User: The target is the UPF0102 protein C3V36_10040 from Eubacteriales: MTSKKAEQLKTAAAKGTEKTAETSVGKGRIYEKQAAAYIKALGYQIREQNFRCFYGEIDLIAQKEKDLFFIEVKGQKQDYQAEMKINHAKRQRILNASAEYLRRQNLWQDYTVHYDVVVITGSQIHYYSNAFEW

The starting binder is this nanobody: QVQLVETGGGLVQPGGSLRLSCTASGFISSSHIRTWYRQAPGKQRELVAVISGDGSYTNYTDSVRGRFTISRDNTKNMVYLQMNSLKPEDTAVYYCNVLGSRSWGQGTQVTVSS

A model of the two together, with the target as the first chain:
């Protein structure tokens, strides 16, 4: 009745991208995880990450009471002050995506909305409120 | 604090048209997303239309799509709602606002009745 379990050979296929955290995709994922943890530590509820629609995309969507936060996450080299700015095209995509999100979620009523930027430089995190009105 | 004033409402028969206007008492950045809402008796205020700062994004609640058109003139800081093929269910007080604001004006009454 009892037989030894067959030894299972684990494949090494998952090691094909062991340095994914160093790629541009891997770095983006790391920054978003750091930003999400930071936002949670501020007492915000994360509603959604990486929201995408036809009109654009939003990295993080968070809420605190009747305030909704549409947050762009950026990794930045320390010598770029202009990196906290969001160019016109990106700003338009974020705005359009936020309007579509509010439509889908029926959240247009009684909320204050904010468009913020989180900039991550190494282990430092900087939060910029109302980044579209600079 | 900016106040938004709605005008252009009135009494109209089914199938008729009205054009609502939204004026501001102060500065509103041309980047702000502008909105129209409405509130019928006994119902919650609902979004009707939204337009992005440069006009490249617009959207409408399903019941008005194809009949209403939101537009803006940033040189005059004006927002408009053209309402065509009006139906009795469009009867409501209409409000304009900036997306995310919880401060409301008096609105303008639209009544669609035979």
């Amino acid at each position: 009745m009892t037989s030894k379990k067959a030894e299972q050979l684990k494949t090494a296929a998952a090691k094909g991208t062991e340095k994914t955290a160093e790629t541009s995709v891997g770095k983006g994922r790391i920054y978003e995880k750091q930003a999400a943890a930071y936002i949670k530590a501020l007492g915000y509820q994360i509603r959604e990450q990486n929201f995408r629609c036809f009109y654009g995309e939003i990295d993080l969507i968070a809420q605190k009471e009747k305030d909704l936060f549409f947050i762009e996450v950026k990794g930045q080299k320390q010598d770029y002050q202009a990196e906290m700015k969001i160019n016109h095209a990106k700003r338009q995509r974020i705005l359009n995506a936020s309007a579509e999100y509010l439509r889908r979620q029926n959240l247009w009523q009684d909320y204050t909305v904010h468009y913020d930027v989180v900039v991550i430089t190494g282990s430092q995190i900087h939060y910029y409120s109302n980044a579209f009105e600079w | 604090q900016v106040q938004l004033v709605e005008t252009g409402g009135g009494l109209v028969q089914p199938g008729g048209s009205l054009r609502l206007s939204c004026t501001a008492s102060g500065f509103i950045s041309s980047s702000h997303i502008r909105t129209w809402y409405r509130q019928a008796p006994g119902k919650q205020r609902e979004l009707v239309a939204v337009i992005s700062g440069d006009g490249s994004y617009t959207n409408y609640t399903d019941s008005v799509r194809g009949r209403f058109t939101i537009s803006r003139d940033n040189t005059k800081n004006m927002v408009y709602l053209q309402m065509n093929s009006l139906k009795p269910e469009d009867t409501a007080v209409y409000y304009c606002n900036v997306l995310g604001s919880r401060s409301w004006g008096q609105g303008t009454q639209v009544t669609v009745s035979s």

What does the site look like?

Advisor: It spans a helical face of the target, from H88 to R103, a loop carrying W108 to Y111, and the following strand, with Y55 and W134 nearby. Numbering runs sequentially along each chain, not by an antibody scheme. Everything said here about structures and binding comes from computed predictions, not measurements. Each mutant is compared with the reference, the best design so far.

User: What do the binder changes I33->Y and G100->D do together?

Advisor: Predicted affinity falls. I33 in CDR1 rests against target L95, while G100 in CDR3 grazes the target's Y111 to V113. The mutant has no reliable pose, so crowding by tyrosine or a poorly placed charge are only guesses.

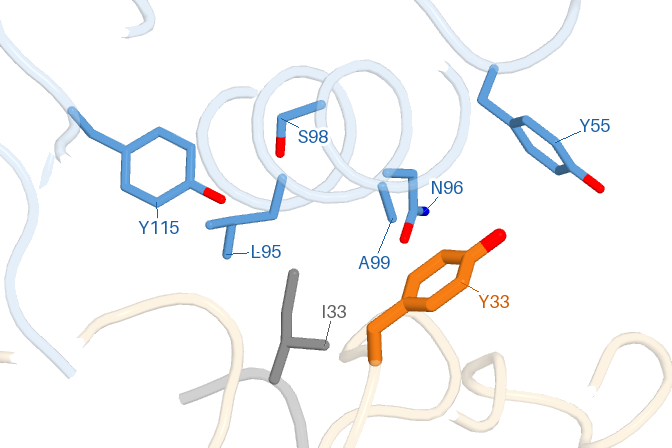
I33->Y near target L95, N96 and S98, with the old side chain gray, the new one orange and target residues blue. The close-ups each come from a single predicted structure, whose polar contacts are dashed; the text counts only contacts that most of the models share.

User: And Y57->R with R102->K?

Advisor: The pair is predicted to destabilize the complex greatly. Y57 in CDR2 lies against target Y55, N96, A99 and E100, hydrogen bonding to the last. R102 in CDR3 touches target D110 and Y111 and bonds to T112. No dependable pose emerges, and either loss could matter.

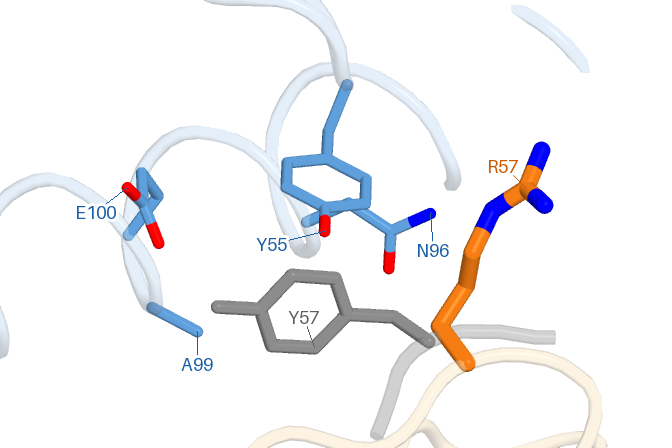
Overlay of Y57->R beside target Y55, N96, A99 and E100.

User: What about S56->D?

Advisor: It is predicted to be neutral. This CDR2 serine only brushes target N96, and aspartate brushes Y55 as well, so the charge seems to find no partner. Binder S29 gains contact with target W134, to no evident benefit.

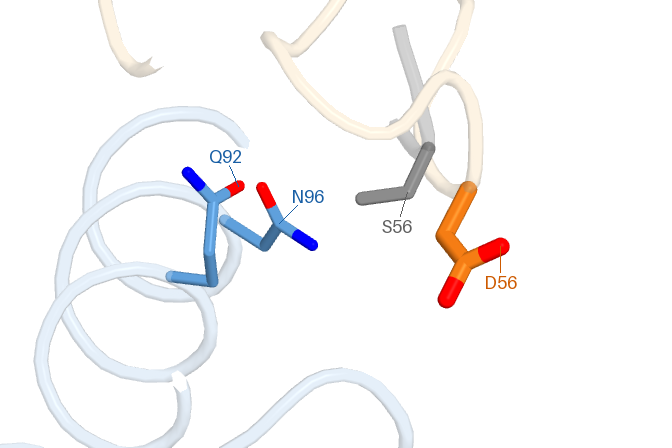
S56->D near target Q92 and N96.

User: How do Y57->K and R102->H fare?

Advisor: Predicted affinity holds level, but in a different pose. K57 leaves the helix to form a salt bridge with target E133, touch W134 and bond to the N130 backbone. H102 moves to target R103. These new contacts may offset the lost ones, so this says little about what the original pose tolerates.

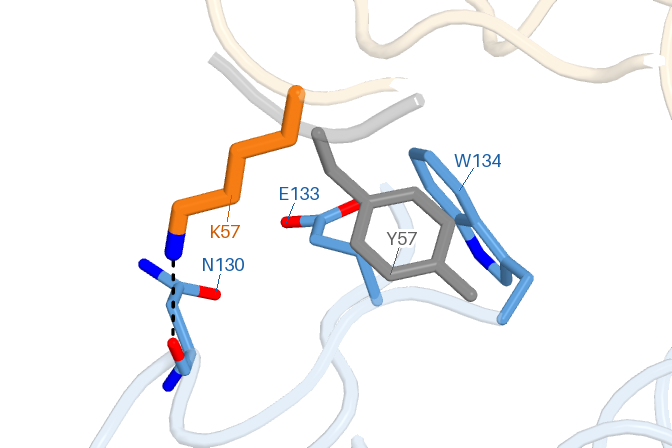
Overlay of Y57->K with target N130, E133 and W134.

User: And R102->Q alone?

Advisor: The predicted effect is neutral. Glutamine trades arginine's contacts with target D110, Y111 and T112 for a hydrogen bond to the Y111 backbone. A positive charge appears dispensable here.

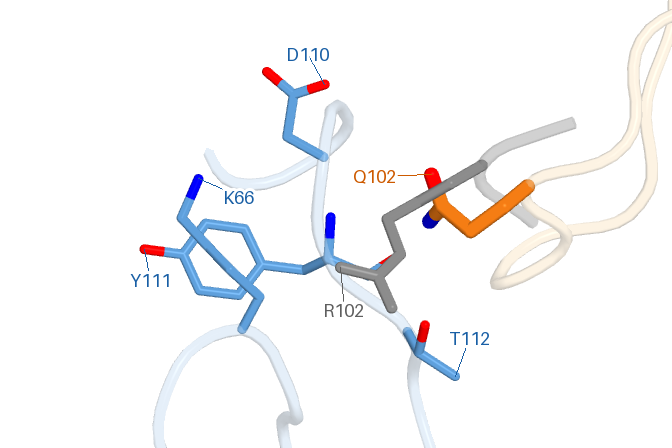
R102->Q near target D110, Y111 and T112.

User: What happens with D54->H and L99->F?

Advisor: Predicted affinity falls sharply. D54 in CDR2 sits against target Q92, and L99 in CDR3 nestles against target L102 and W108. The rings may fit these spaces badly, but the mutant cannot be placed confidently, and neither change is isolated.

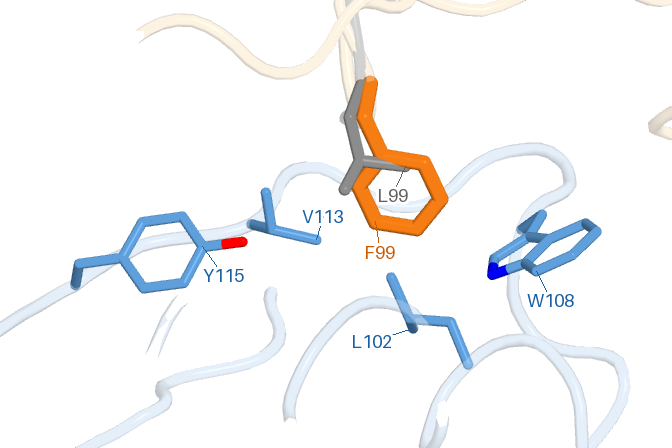
Overlay of L99->F among target L102, W108, V113 and Y115.

User: What of N59->H with G100->E?

Advisor: They are predicted to stabilize the complex greatly, and this mutant becomes the reference. In CDR2, position 59 gives up its hydrogen bond to target E100 but stays against R103, and histidine adds packing and a hydrogen bond with target W108. The binder's new glutamate reaches target Y115, while framework R45 loses its backbone bond to target Q109. A small polar ring suits a tryptophan neighbour, though either change could supply the gain.

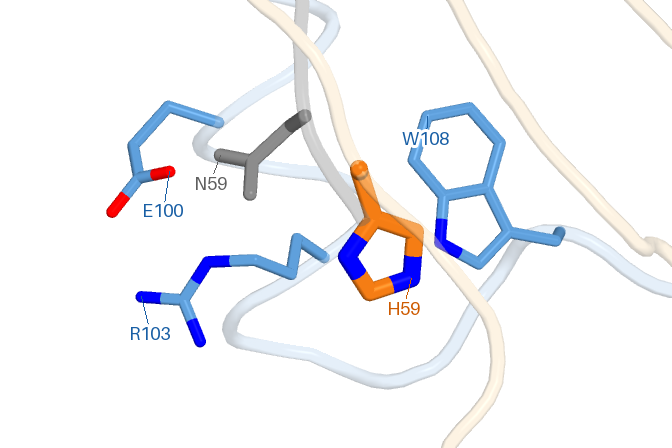
N59->H beside target E100, R103 and W108.

User: How does L99->D compare?

Advisor: It is predicted to be strongly deleterious, leaving no trustworthy pose. The reference leucine touches target L102, W108 and V113. Burying a charge in that hydrophobic patch is probably costly.

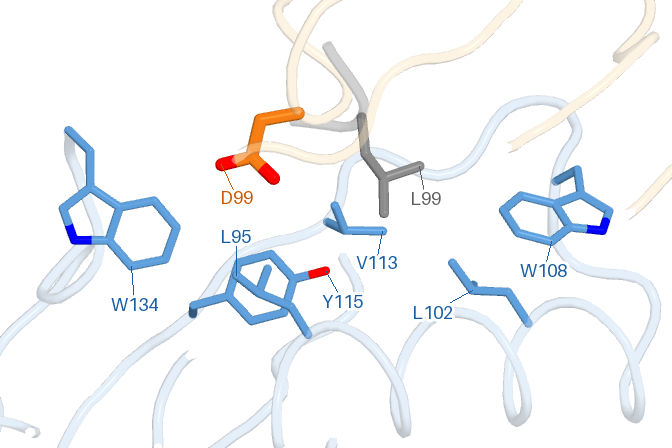
Overlay of L99->D near target L102, W108 and V113.

User: And H59->Y?

Advisor: Predicted affinity drops steeply, and the pose becomes uncertain. Histidine fits against target R103 and W108, hydrogen bonding to the latter. Tyrosine may be too long for a space that accepts asparagine and histidine.

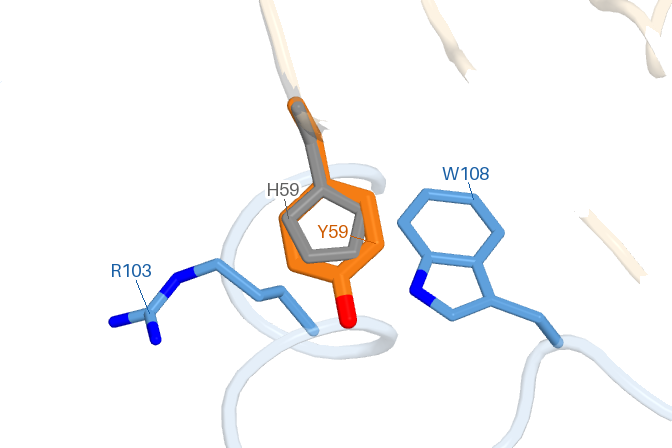
Overlay of H59->Y beside target R103 and W108.

User: What about I33->W with L99->W?

Advisor: They are predicted to destabilize the complex severely, and the binder docks differently. W33 leaves target L95 for a stretch including Y55, N96, R103 and W108. W99 still touches target L102 and W108 and bonds to S98 and Y115. The added contacts do not explain the loss, though the bulk may prevent the earlier fit.

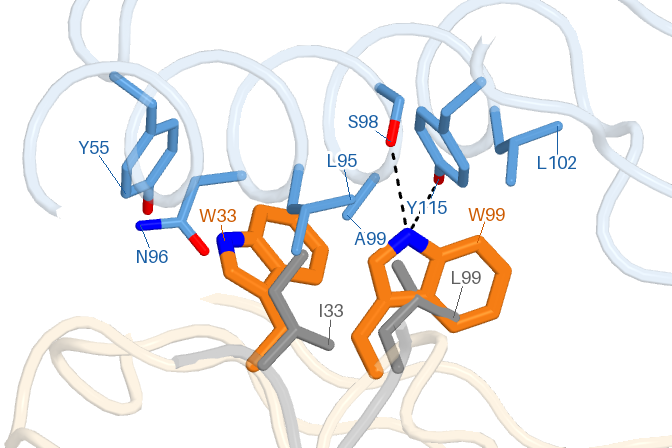
Overlay of L99->W and I33->W near target Y55, L95, L102 and Y115.

User: What does S31->I do?

Advisor: Predicted affinity rises, making this the reference. The CDR1 serine only skims target H88, Q92 and L95, whereas isoleucine packs against H88 and R91, plausibly covering their nonpolar portions. Binder H32 also gains a hydrogen bond to target W134, and the bond from R45 to target Q109 returns.

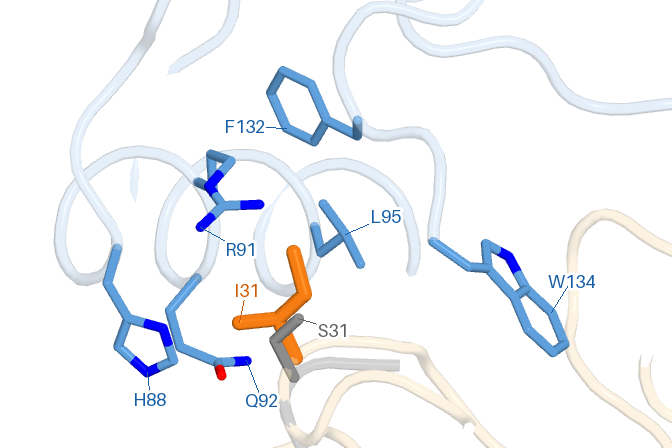
S31->I near target H88, R91, Q92 and L95.

User: And H32->N, E100->G and S101->T together?

Advisor: The combination is predicted to be deleterious. N32 loses histidine's hold on target W134, G100 gives up target Y115, and neither residue at 101 makes steady contact. The pose shifts, taking I31 from target H88 and R91 to Y115 and separating H59 from target W108. New contacts with target F132 and Q109 apparently do not compensate.

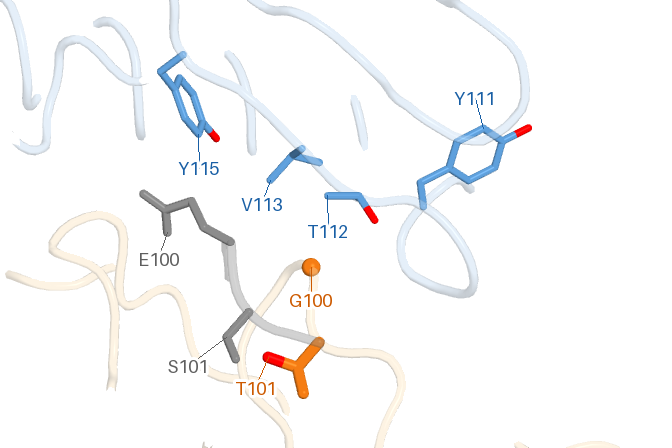
E100->G and S101->T near target Y111, T112, V113 and Y115.

User: What about V50->L, Y57->N and V98->F?

Advisor: Predicted affinity falls a long way, with no convincing pose. V50 in CDR2 touches target W108 and V98 in CDR3 touches target W134, so larger residues might crowd both tryptophans. Asparagine also lacks Y57's broad surface against the helix. Their shares cannot be separated.

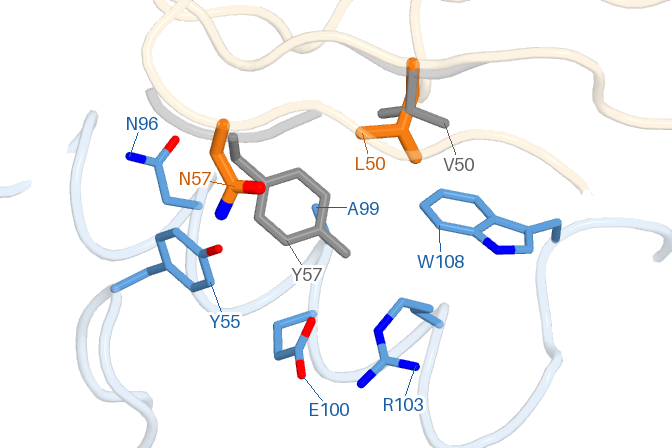
Overlay of Y57->N and V50->L near target Y55, A99, E100 and W108.

User: How do S56->L, E100->G and S101->T fare?

Advisor: They are predicted to be beneficial, and this becomes the reference. G100 trades packing on target Y115 for a backbone-to-backbone hydrogen bond with V113, and T101 grazes target Y111. L56 loses serine's bond to target N96 and makes little contact, but D54 now bonds to N96. R102 gains contacts with target D110 and Y111, while H32 loses its bond to target W134.

The same two CDR3 changes appear in the weaker H32->N mutant, suggesting that their companion change matters.

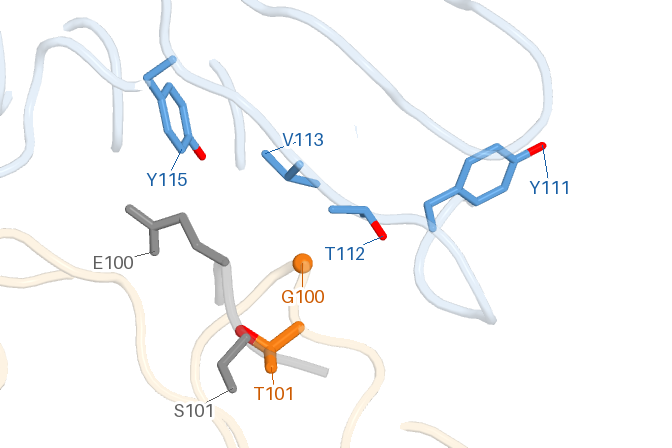
E100->G and S101->T beside target Y111, T112, V113 and Y115.

User: And S29->P, D54->N and Y57->R?

Advisor: They are predicted to destabilize the complex heavily, and no pose is reliable. S29 in CDR1 scarcely meets target W134, though proline could reshape its loop. D54 contacts target Q92 and N96, and Y57 covers the adjoining helix surface. Both mutants containing R57 fare badly, but neither isolates it.

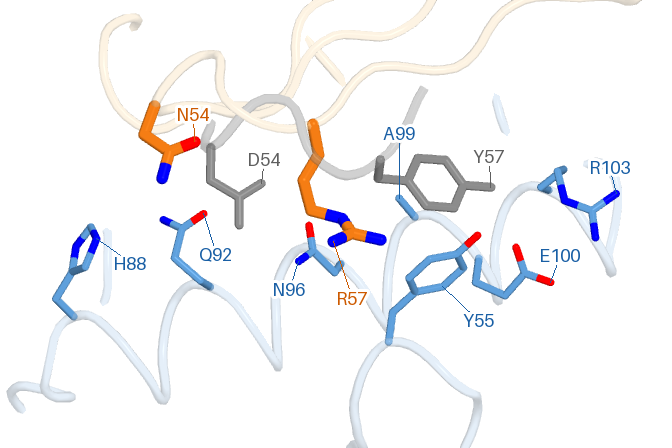
Y57->R and D54->N near target Y55, Q92, N96 and E100.

User: Which design is best overall, and what does this target want?

Advisor: The best carries S31->I, S56->L, N59->H and S101->T, with glycine restored at 100. Its predicted affinity is far above the start's, and its modelled interface is confident: QVQLVETGGGLVQPGGSLRLSCTASGFISSIHIRTWYRQAPGKQRELVAVISGDGLYTHYTDSVRGRFTISRDNTKNMVYLQMNSLKPEDTAVYYCNVLGTRSWGQGTQVTVSS

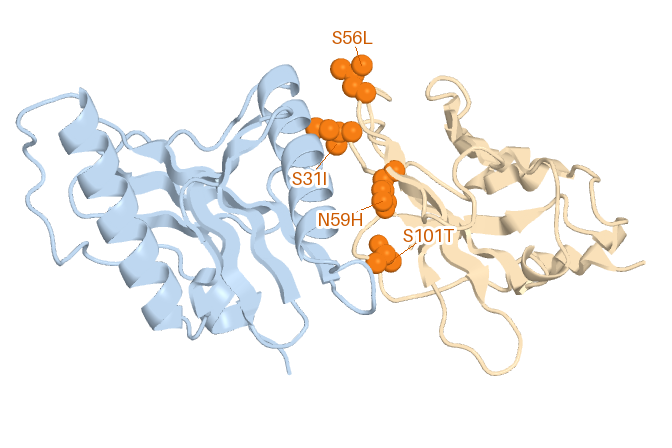
The final complex, target pale blue and binder pale orange, with side chains that differ from the start as orange spheres.

The predictions favor surrounding target W108 with binder L47, V50, H59 and L99, while Y37 bonds to its backbone. Position 99 suits a medium hydrophobic residue, and 59 a compact polar ring. Along the target helix, they favor isoleucine at 31 and retain I33 against L95, D54 bonding to N96 and Y57 bonding to E100. At the target strand, binder G100 pairs with the V113 backbone, and 102 accepts arginine or glutamine. Position 56 seems tolerant.

They disfavor aspartate at 99 and tyrosine at 59. Aromatics at 33 or 99 and arginine at 57 also look risky, though those appear only in combinations.